# Mutating a nanobody against a DUF4332 domain-containing protein

Our target is a DUF4332 domain-containing protein from a Candidatus Lokiarchaeota archaeon.

The target sequence: MEIIKYLGDLLAEKLDIKPAAARGLLKLGIMDRFGPFKVLNQLNFNDYKEVIQHEVKNRLELLEISNIEAIIEWLINSLVENQSIITLGEV

The starting nanobody: QVQLVESGGGSVQAGGSLRLSCAASGVIDDILAMGWFRQAPGKQREFVAAIILAGGRTYYADSVKGRFTITRDNAKNTMYLQMDSLKPEDTAVYYCNADDPDWYSEEEQYWGQGTQVTVSS

Predicted starting complex, target first:
């Protein structure tokens, strides 16, 4: 399971939006930082953390989402709890 | 399902210009990004340029930066690659590429058939 798919599905429940839209937001965050078509198995934990803290946050601000700080904190905690998904992708 | 059709390839002399086109059709509403890759014989496919459709931000490989320009016509669902100051090392098959609208893995991308660009000295 891709970490982005896992976090995106959880985010969709949090925001009450379609899972594809939530995964798209995370994907856009990665694209904003690294450009499109970056090979995801080359991203480490710090890369995902930085994307969530900056690029995903920026995208949520553009959508005028409320409680952004809480959402970002929740995403980071979820990333930490599931970082083994990322480590397996690095091999 | 997304279909991508490249055109505009051909042969030019070094220093010349070409403009590639990539027309997208099918289920295209949720495409997030489009781009160009190229592959010379016996080499790995390499990134050339990309555009993120929301916001229009562009990205270029260092080898083409300043010489190539990627643009998009939203009304025609067509992406363009303007290639100026062409060099023999730009010789390759150029592929148009788009992300899968329902993407949740890097293996779900759409590719065109490719168009040949040949730059002679």
């Amino acid at each position: 399971m891709e970490i982005i798919k896992y976090l995106g599905d959880l985010l969709a429940e949090k925001l009450d939006i379609k899972p594809a839209a939530a995964r798209g937001l995370l994907k856009l965050g990665i694209m904003d930082r690294f450009g499109p078509f970056k090979v995801l198995n080359q991203l480490n934990f710090n890369d995902y953390k930085e994307v969530i803290q900056h690029e995903v946050k920026n995208r949520l601000e553009l959508l005028e989402i409320s409680n952004i700080e809480a959402i970002i904190e929740w995403l980071i905690n979820s990333l930490v709890e599931n970082q083994s998904i990322i480590t397996l992708g690095e091999v | 399902q997304v279909q991508l059709v490249e055109s505009g390839g051909g042969s030019v002399q070094a220093g010349g210009s070409l403009r590639l086109s990539c027309a997208a059709s099918g289920v295209i509403d949720d495409i997030l990004a489009m781009g160009w890759f190229r592959q010379a014989p016996g080499k790995q496919r390499e990134f050339v340029a990309a555009i993120i459709l929301a916001g229009g931000r562009t990205y270029y490989a260092d080898s083409v930066k300043g010489r190539f320009t990627i643009t998009r016509d939203n009304a025609k669902n067509t992406m363009y690659l303007q290639m100026d100051s062409l060099k023999p090392e730009d010789t390759a098959v150029y592929y148009c590429n788009a992300d899968d609208p329902d993407w949740y893995s890097e293996e779900e991308q759409y590719w065109g058939q490719g168009t040949q660009v040949t730059v002679s000295s």

Every structure and outcome here is a computed prediction, and none is a laboratory measurement.

## Trial 1: p.Ala50Thr/p.Tyr104Gln

Let's begin with two mutations. Binder Ala50, in CDR2, rests against the target's Pro36 and Phe37, while Tyr104, in CDR3, lies against its Lys5 and Arg23.

The pair is expected to hurt, so the starting design remains the template, our best design so far. The variant has no reliable placement on the target. Threonine may crowd the loop, or glutamine may replace a ring poorly, but we can't separate the two.

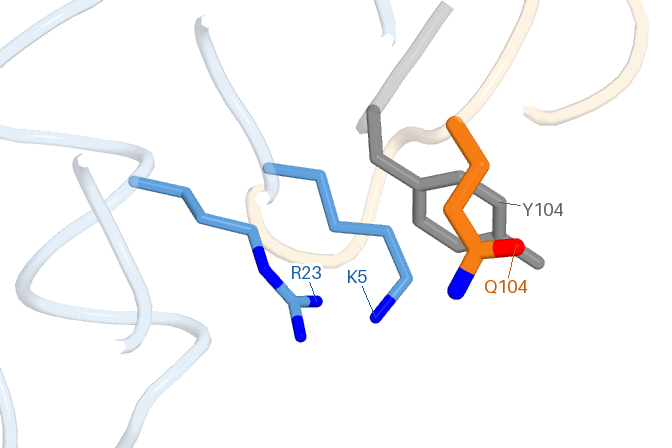
Here is p.Tyr104Gln near target Lys5 and Arg23, with the old side chain gray, the new one orange and target residues blue. These views use one predicted model apiece and draw its polar contacts as dashes; the text goes by what most predictions agree on, which may be fewer bonds.

## Trial 2: p.Trp103Leu

Next door in CDR3, Trp103 leans on target Ile4, Lys27 and Leu40. It becomes a leucine.

This is a large predicted gain, and the variant becomes the template. Leu103 makes a backbone hydrogen bond to Lys27. Elsewhere, binder Pro101 settles against target Ala20 and Arg23, and binder Leu32 reaches target Gly24, although Ala33 leaves target Pro36 and Tyr104 leaves target Lys5. The smaller side chain probably lets CDR3 sit more comfortably along the target helix.

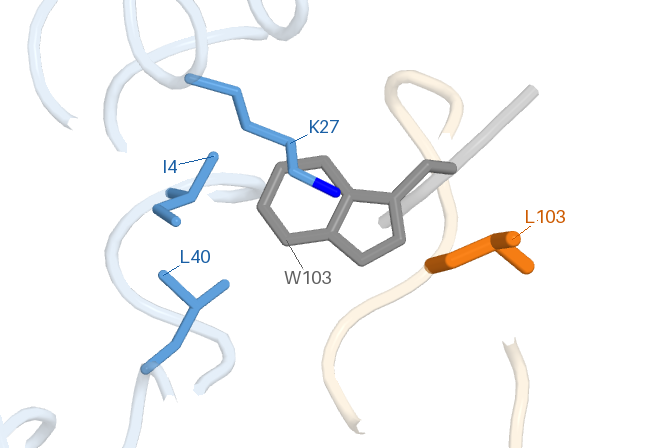
We see p.Trp103Leu with target Ile4, Lys27 and Leu40.

## Trial 3: p.Tyr104Asp

In our new template, Tyr104 touches target Ile4 and Leu40. Here its ring gives way to a short, acidic side chain.

The result is a much poorer predicted binder. Asp104 forms a salt bridge with target Lys5, and Leu103 picks up target Ile4, but binder Pro101 loses target Ala20, Arg23 and Gly24. Apparently the charge pair can't repay the lost packing.

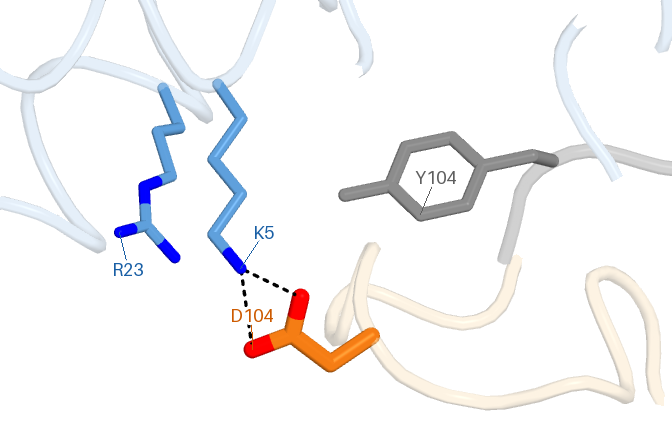
This is p.Tyr104Asp near target Lys5 and Arg23, with the old binder laid onto the new pose.

## Trial 4: p.Gly35Glu/p.Ala54Val

Now we visit the other loops. The binder's Gly35, in CDR1, just grazes target Phe37, and Ala54, in CDR2, makes a backbone hydrogen bond to target Arg59. Both get larger.

The predicted loss is large, and we keep the template. No dependable complex emerges. Either side chain could be too bulky for its place, and glutamate may also bring a charge toward a nonpolar ring.

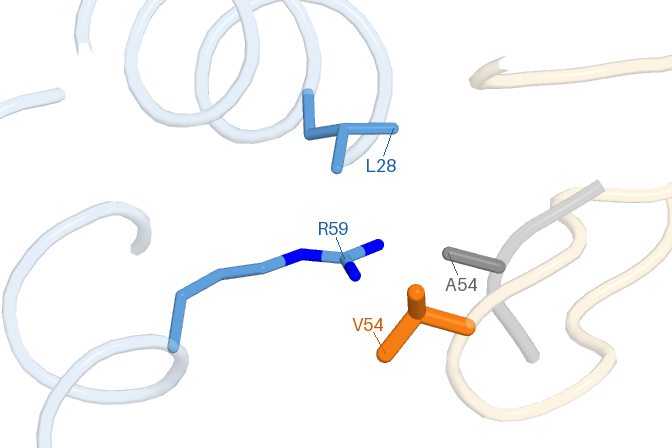
Target Leu28 and Arg59 appear beside p.Ala54Val.

## Trial 5: p.Tyr104Ile

Back to Tyr104, against target Ile4 and Leu40. What happens with a branched, hydrophobic isoleucine?

It is expected to hurt badly. Ile104 touches target Met1 instead, and binder Ile52 loses target Pro36. Hydrophobicity alone seems insufficient here, so tyrosine's reach or flat shape may matter.

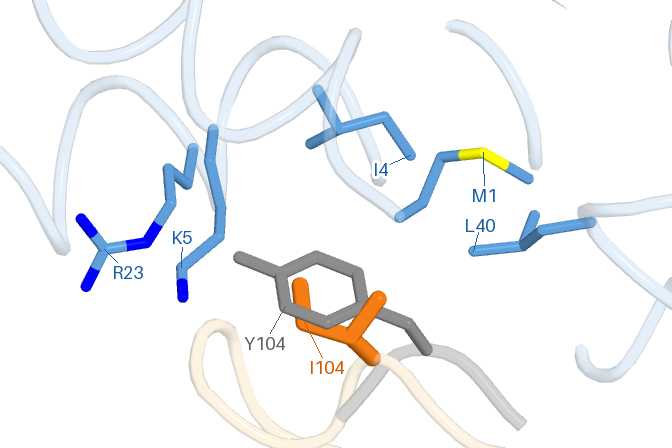
Around p.Tyr104Ile are target Met1, Ile4, Lys5, Arg23 and Leu40.

## Trial 6: p.Ala54Ser/p.Glu106Gly

Binder Ala54, with its backbone hydrogen bond to target Arg59, acquires a hydroxyl. In CDR3, Glu106, which has no lasting contact with the target, becomes glycine.

We get a better predicted binder, and both mutations enter the template. Ser54 hydrogen-bonds to Arg59 and nestles against target Leu28, while Gly106 only brushes target Leu40 and Asn41. Binder Pro101 adds a backbone hydrogen bond to target Arg23, and Tyr104 gains target Lys5 and Arg23. Serine may suit this partly polar spot, or glycine may relax CDR3; we can't credit either alone.

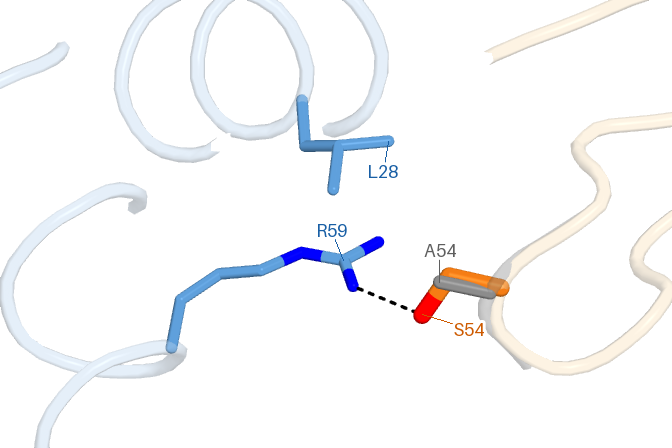
Here is p.Ala54Ser with target Leu28 and Arg59.

## Trial 7: p.Leu32Tyr/p.Ser54Ala

Leu32, in CDR1, sits among Gly24, Lys27, Leu28 and Met31 on one face of the target helix. It becomes tyrosine, while Ser54, which contacts target Leu28 and Arg59, returns to alanine.

Together they bring a large predicted loss, with no trustworthy binding geometry. Since earlier templates accommodate Ala54, the bulky ring at position 32 is the likelier culprit, though this trial doesn't isolate it.

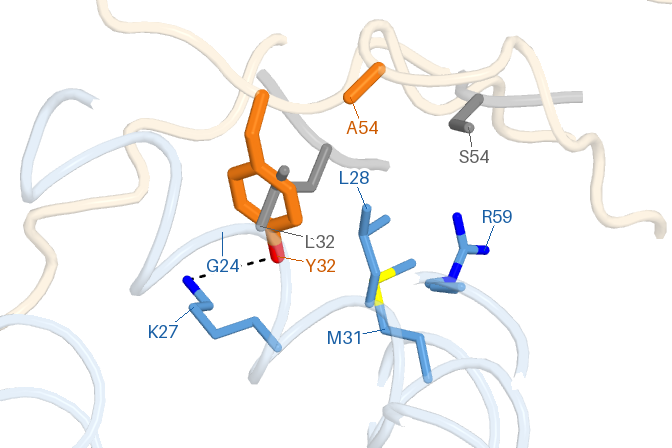
We see p.Leu32Tyr/p.Ser54Ala with target Gly24, Lys27, Leu28, Met31 and Arg59.

## Trial 8: p.Leu32Phe/p.Gly106Ser

This time Leu32, on that same helical face, becomes phenylalanine. Binder Gly106, lightly touching target Leu40 and Asn41, becomes serine.

This is a far poorer predicted binder, and its position on the target is uncertain. Even without a hydroxyl, a ring may fit badly against the helix, although serine could also be restricting CDR3.

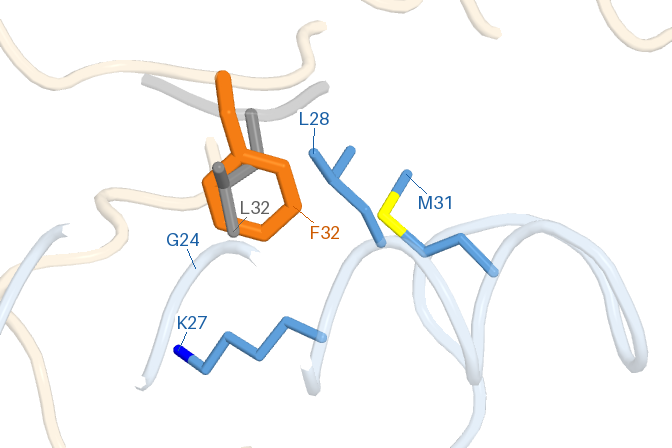
Target Gly24, Lys27, Leu28 and Met31 surround p.Leu32Phe.

## Trial 9: p.Tyr59Phe/p.Tyr104Trp

Consider two aromatic swaps. The binder's Tyr59, in CDR2, lies over target Gly35 and Pro36, and its Tyr104 now contacts target Glu2, Ile4, Lys5 and Arg23.

The combination is expected to hurt substantially. Phe59 keeps the same partners, whereas Trp104 moves to target Met1. Binder Pro101 loses its hydrogen bond to Arg23, Ser105 leaves Glu2, and Ser54 leaves target Leu28, though Ala33 regains Pro36. The disturbance around CDR3 points toward the larger tryptophan, without proving it responsible.

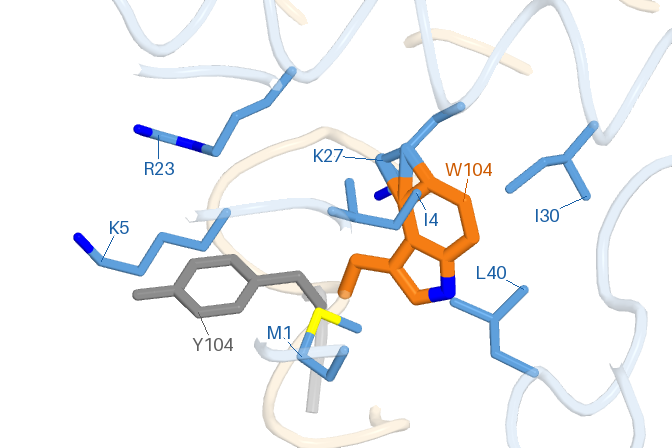
This view shows p.Tyr104Trp with target residues including Met1, Ile4, Lys5 and Arg23.

## Trial 10: p.Asp100Thr

Asp100, in CDR3, makes a backbone hydrogen bond to target Lys27. Threonine removes its charge and adds a branch near the main chain.

We see a large predicted loss. The hydrogen bond survives, but binder Asp102 loses its salt bridge with target Arg23. Perhaps Asp100 shapes the loop so that its neighbor can reach. A side chain can matter without touching the target.

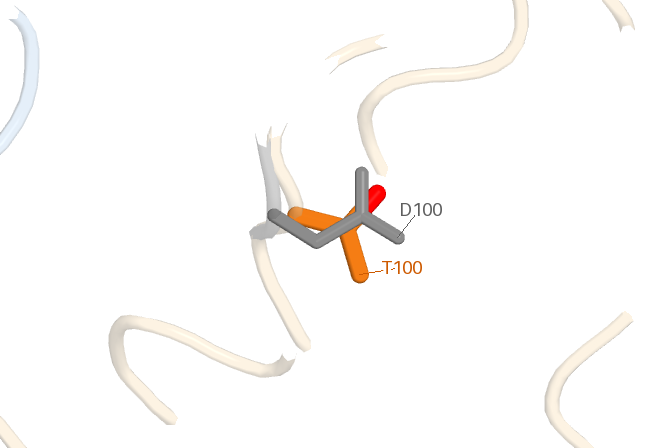
Here is p.Asp100Thr, with no target residue near enough to draw.

## Trial 11: p.Leu32Glu

Now binder Leu32 changes on its own, putting glutamate where leucine meets target Gly24, Lys27, Leu28 and Met31.

The mutation is expected to hurt greatly, and no convincing docked arrangement remains. You might hope for a salt bridge with Lys27, but the patch is largely nonpolar, and burying a charge there is probably costly. Alongside the aromatic variants, this suggests a need for leucine's shape as well as its greasiness.

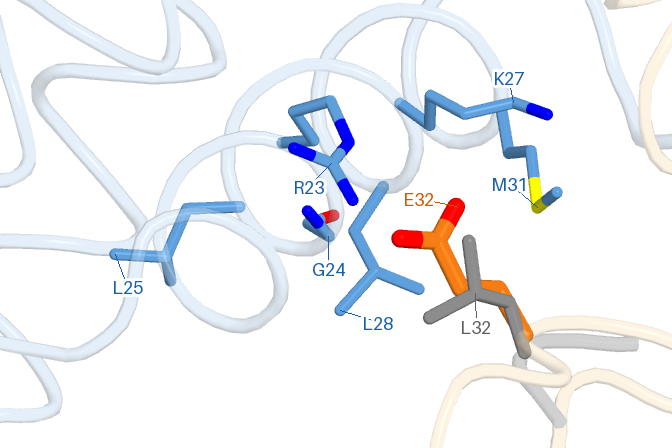
The p.Leu32Glu variant is laid onto the earlier design's pose, near target Gly24, Lys27, Leu28 and Met31.

## Trial 12: p.Gln109Leu

Toward the end of CDR3, Gln109 rests against target Phe37. Leucine trades its amide for hydrocarbon.

That is a predicted gain, and Leu109 joins the template. It still contacts target Phe37, and now the binder's framework Phe47 does too, while Ile52 lets go of target Pro36 and Glu107 of target Val39. The likely benefit is a more hydrophobic enclosure for the target's ring.

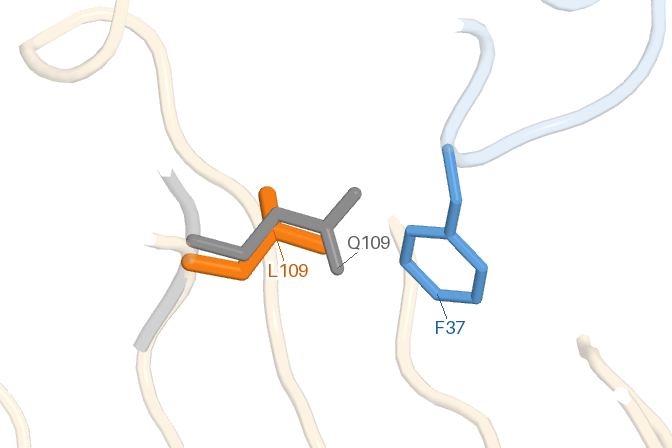
Target Phe37 is shown beside p.Gln109Leu.

## Trial 13: p.Ile52His

In CDR2, Ile52 lies against target Met31. Histidine puts a polar ring in its place.

The variant is a much poorer predicted binder. His52 still reaches Met31, but binder Ser54 loses target Leu28. Plausibly, the ring matches methionine less well and nudges the neighboring stretch of loop.

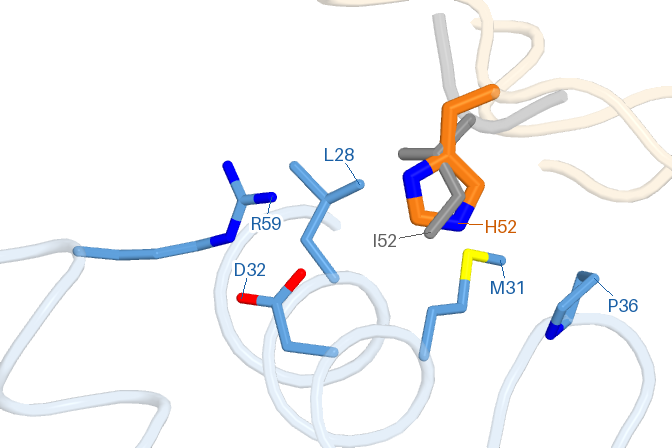
We see p.Ile52His with target Leu28, Met31, Asp32, Pro36 and Arg59.

## Trial 14: p.Ile52Leu/p.Tyr104Thr

Here Ile52, on target Met31, becomes its isomer leucine. Binder Tyr104, against target Glu2, Ile4, Lys5 and Arg23, becomes threonine.

The pair carries a large predicted loss. Leu52 keeps Met31 and adds target Pro36, while Thr104 retains Glu2, Ile4 and Lys5 but misses Arg23. Losing tyrosine would fit the other results at 104, although we can't clear leucine of a share.

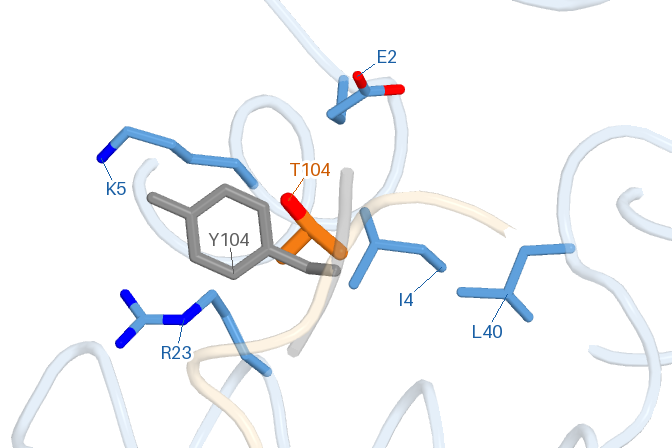
Around p.Tyr104Thr are target Glu2, Ile4, Lys5, Arg23 and Leu40.

## Trial 15: p.Leu103Phe

Binder Leu103 meets target Lys27 through a backbone hydrogen bond. Suppose it becomes phenylalanine.

This is expected to hurt, so leucine stays. The hydrogen bond persists and binder Glu107 regains target Val39, so the contacts don't explain the loss. Recalling tryptophan, we might infer that aromatic bulk suits this part of the loop poorly.

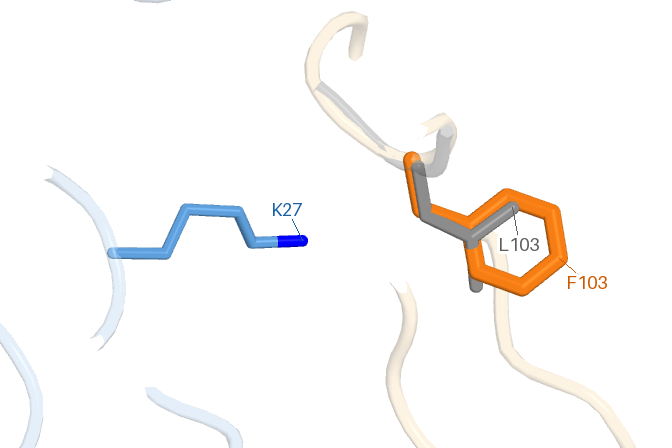
Here is p.Leu103Phe beside target Lys27.

## Trial 16: p.Tyr59Lys

The binder's Tyr59 covers target Gly35 and Pro36. Lysine replaces its ring with a flexible, positively charged chain.

Predicted binding is essentially unchanged, and the template keeps tyrosine. Lys59 only skims target Phe34, Gly35 and Pro36, but binder Ile52 regains Pro36, and binder Arg57 forms a salt bridge with target Asp32. Those additions may offset the lighter packing.

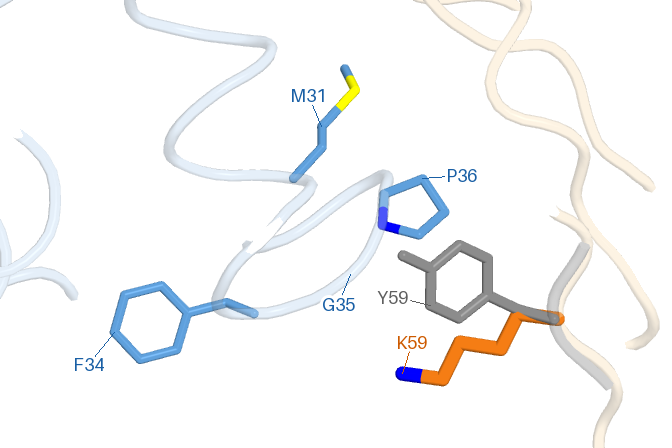
Target Met31, Phe34, Gly35 and Pro36 appear with p.Tyr59Lys.

## Trial 17: p.Gly35Asp

The binder's own Gly35, in faint contact with target Phe37, becomes aspartate.

The predicted loss is large, and the nanobody can't be placed with confidence. Glycine probably leaves room for the target's ring, which an acidic side chain would crowd. That would also fit the earlier variant carrying glutamate here.

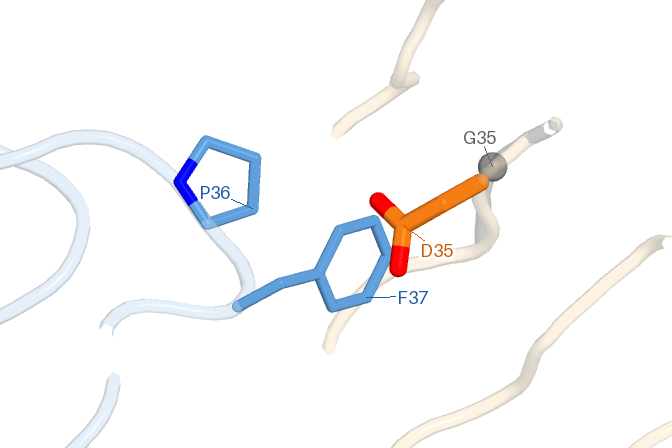
The p.Gly35Asp variant is laid onto the earlier design's pose, near target Pro36 and Phe37.

## Trial 18: p.Tyr59His

We return to binder Tyr59, over target Gly35 and Pro36, with histidine's smaller ring.

The prediction comes out about level, and the template stands. His59 touches Pro36 but not Gly35, and binder Ile52 again picks up Pro36. This position appears tolerant, perhaps because its neighbor can share the packing.

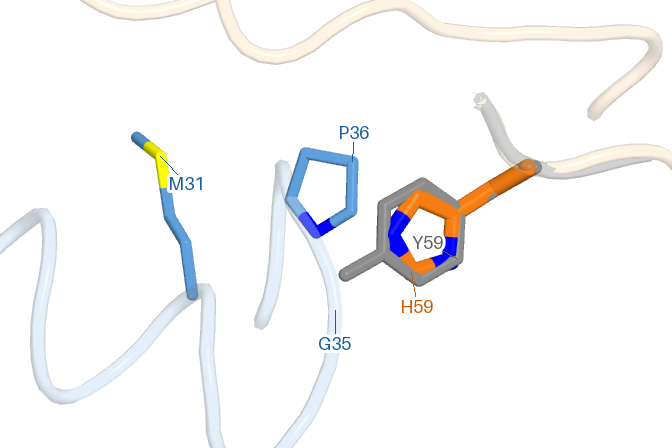
We see p.Tyr59His with target Met31, Gly35 and Pro36.

## Trial 19: p.Asp99Ile

Asp99, in CDR3, forms a salt bridge with target Lys27 and touches target Met31 and Phe37. Isoleucine makes the position nonpolar.

This is expected to hurt severely, and it leaves no reliable complex to inspect. Despite the hydrophobic neighbors, the charge pairing with Lys27 probably matters, and isoleucine's branched shape may add strain.

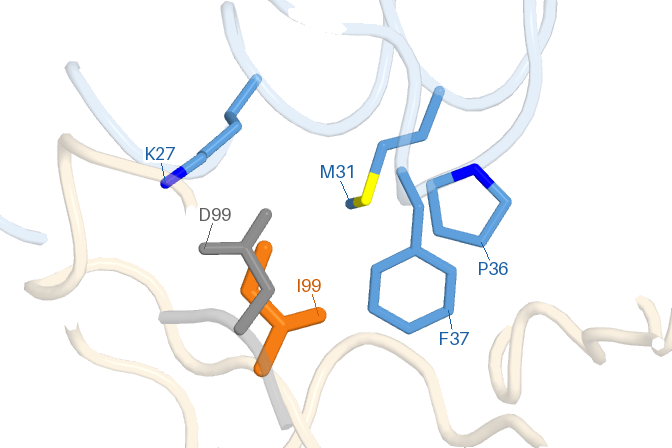
Target Lys27, Met31, Pro36 and Phe37 surround p.Asp99Ile.

## The final design: p.Ala54Ser/p.Trp103Leu/p.Glu106Gly/p.Gln109Leu

Our best design is the template from trial 12, which also carries the mutations of trials 2 and 6. It is a far better predicted binder than the start, with a confidently modelled interface.

Its sequence: QVQLVESGGGSVQAGGSLRLSCAASGVIDDILAMGWFRQAPGKQREFVAAIILSGGRTYYADSVKGRFTITRDNAKNTMYLQMDSLKPEDTAVYYCNADDPDLYSGEELYWGQGTQVTVSS

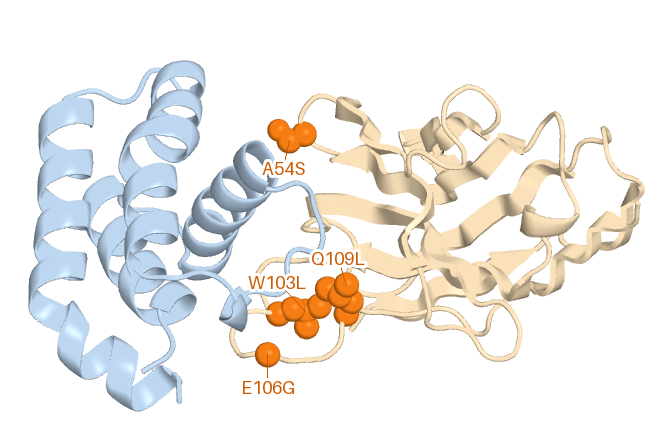
The whole final complex has the target in pale blue, the binder in pale orange and the side chains that differ from the start as orange spheres.

So what does this target want? Along its helix, the predictions favor aliphatic side chains: binder Leu32 between target Gly24 and Met31, and Ile52 against Met31. Nearby, the best design has a small, polar Ser54 meeting target Leu28 and Arg59. Around target Phe37, they favor a nonpolar pocket that includes binder Phe37, Phe47, Ala50 and Leu109, with Gly35 apparently leaving space.

In CDR3, they favor acidic Asp99 and Asp102 facing target Lys27 and Arg23 respectively, with Asp100 retained and Pro101 against the helix. Leucine beats the aromatics tried at 103, and no variant improves by replacing Tyr104. Binder position 59 is more forgiving, accepting lysine or histidine.

Finally, the predictions argue against acids at binder positions 32 and 35, histidine at 52, removing the aspartates at 99 or 100, and probably aromatic rings at 32. They favor keeping CDR3 seated along the helix over adding a contact that unsettles it.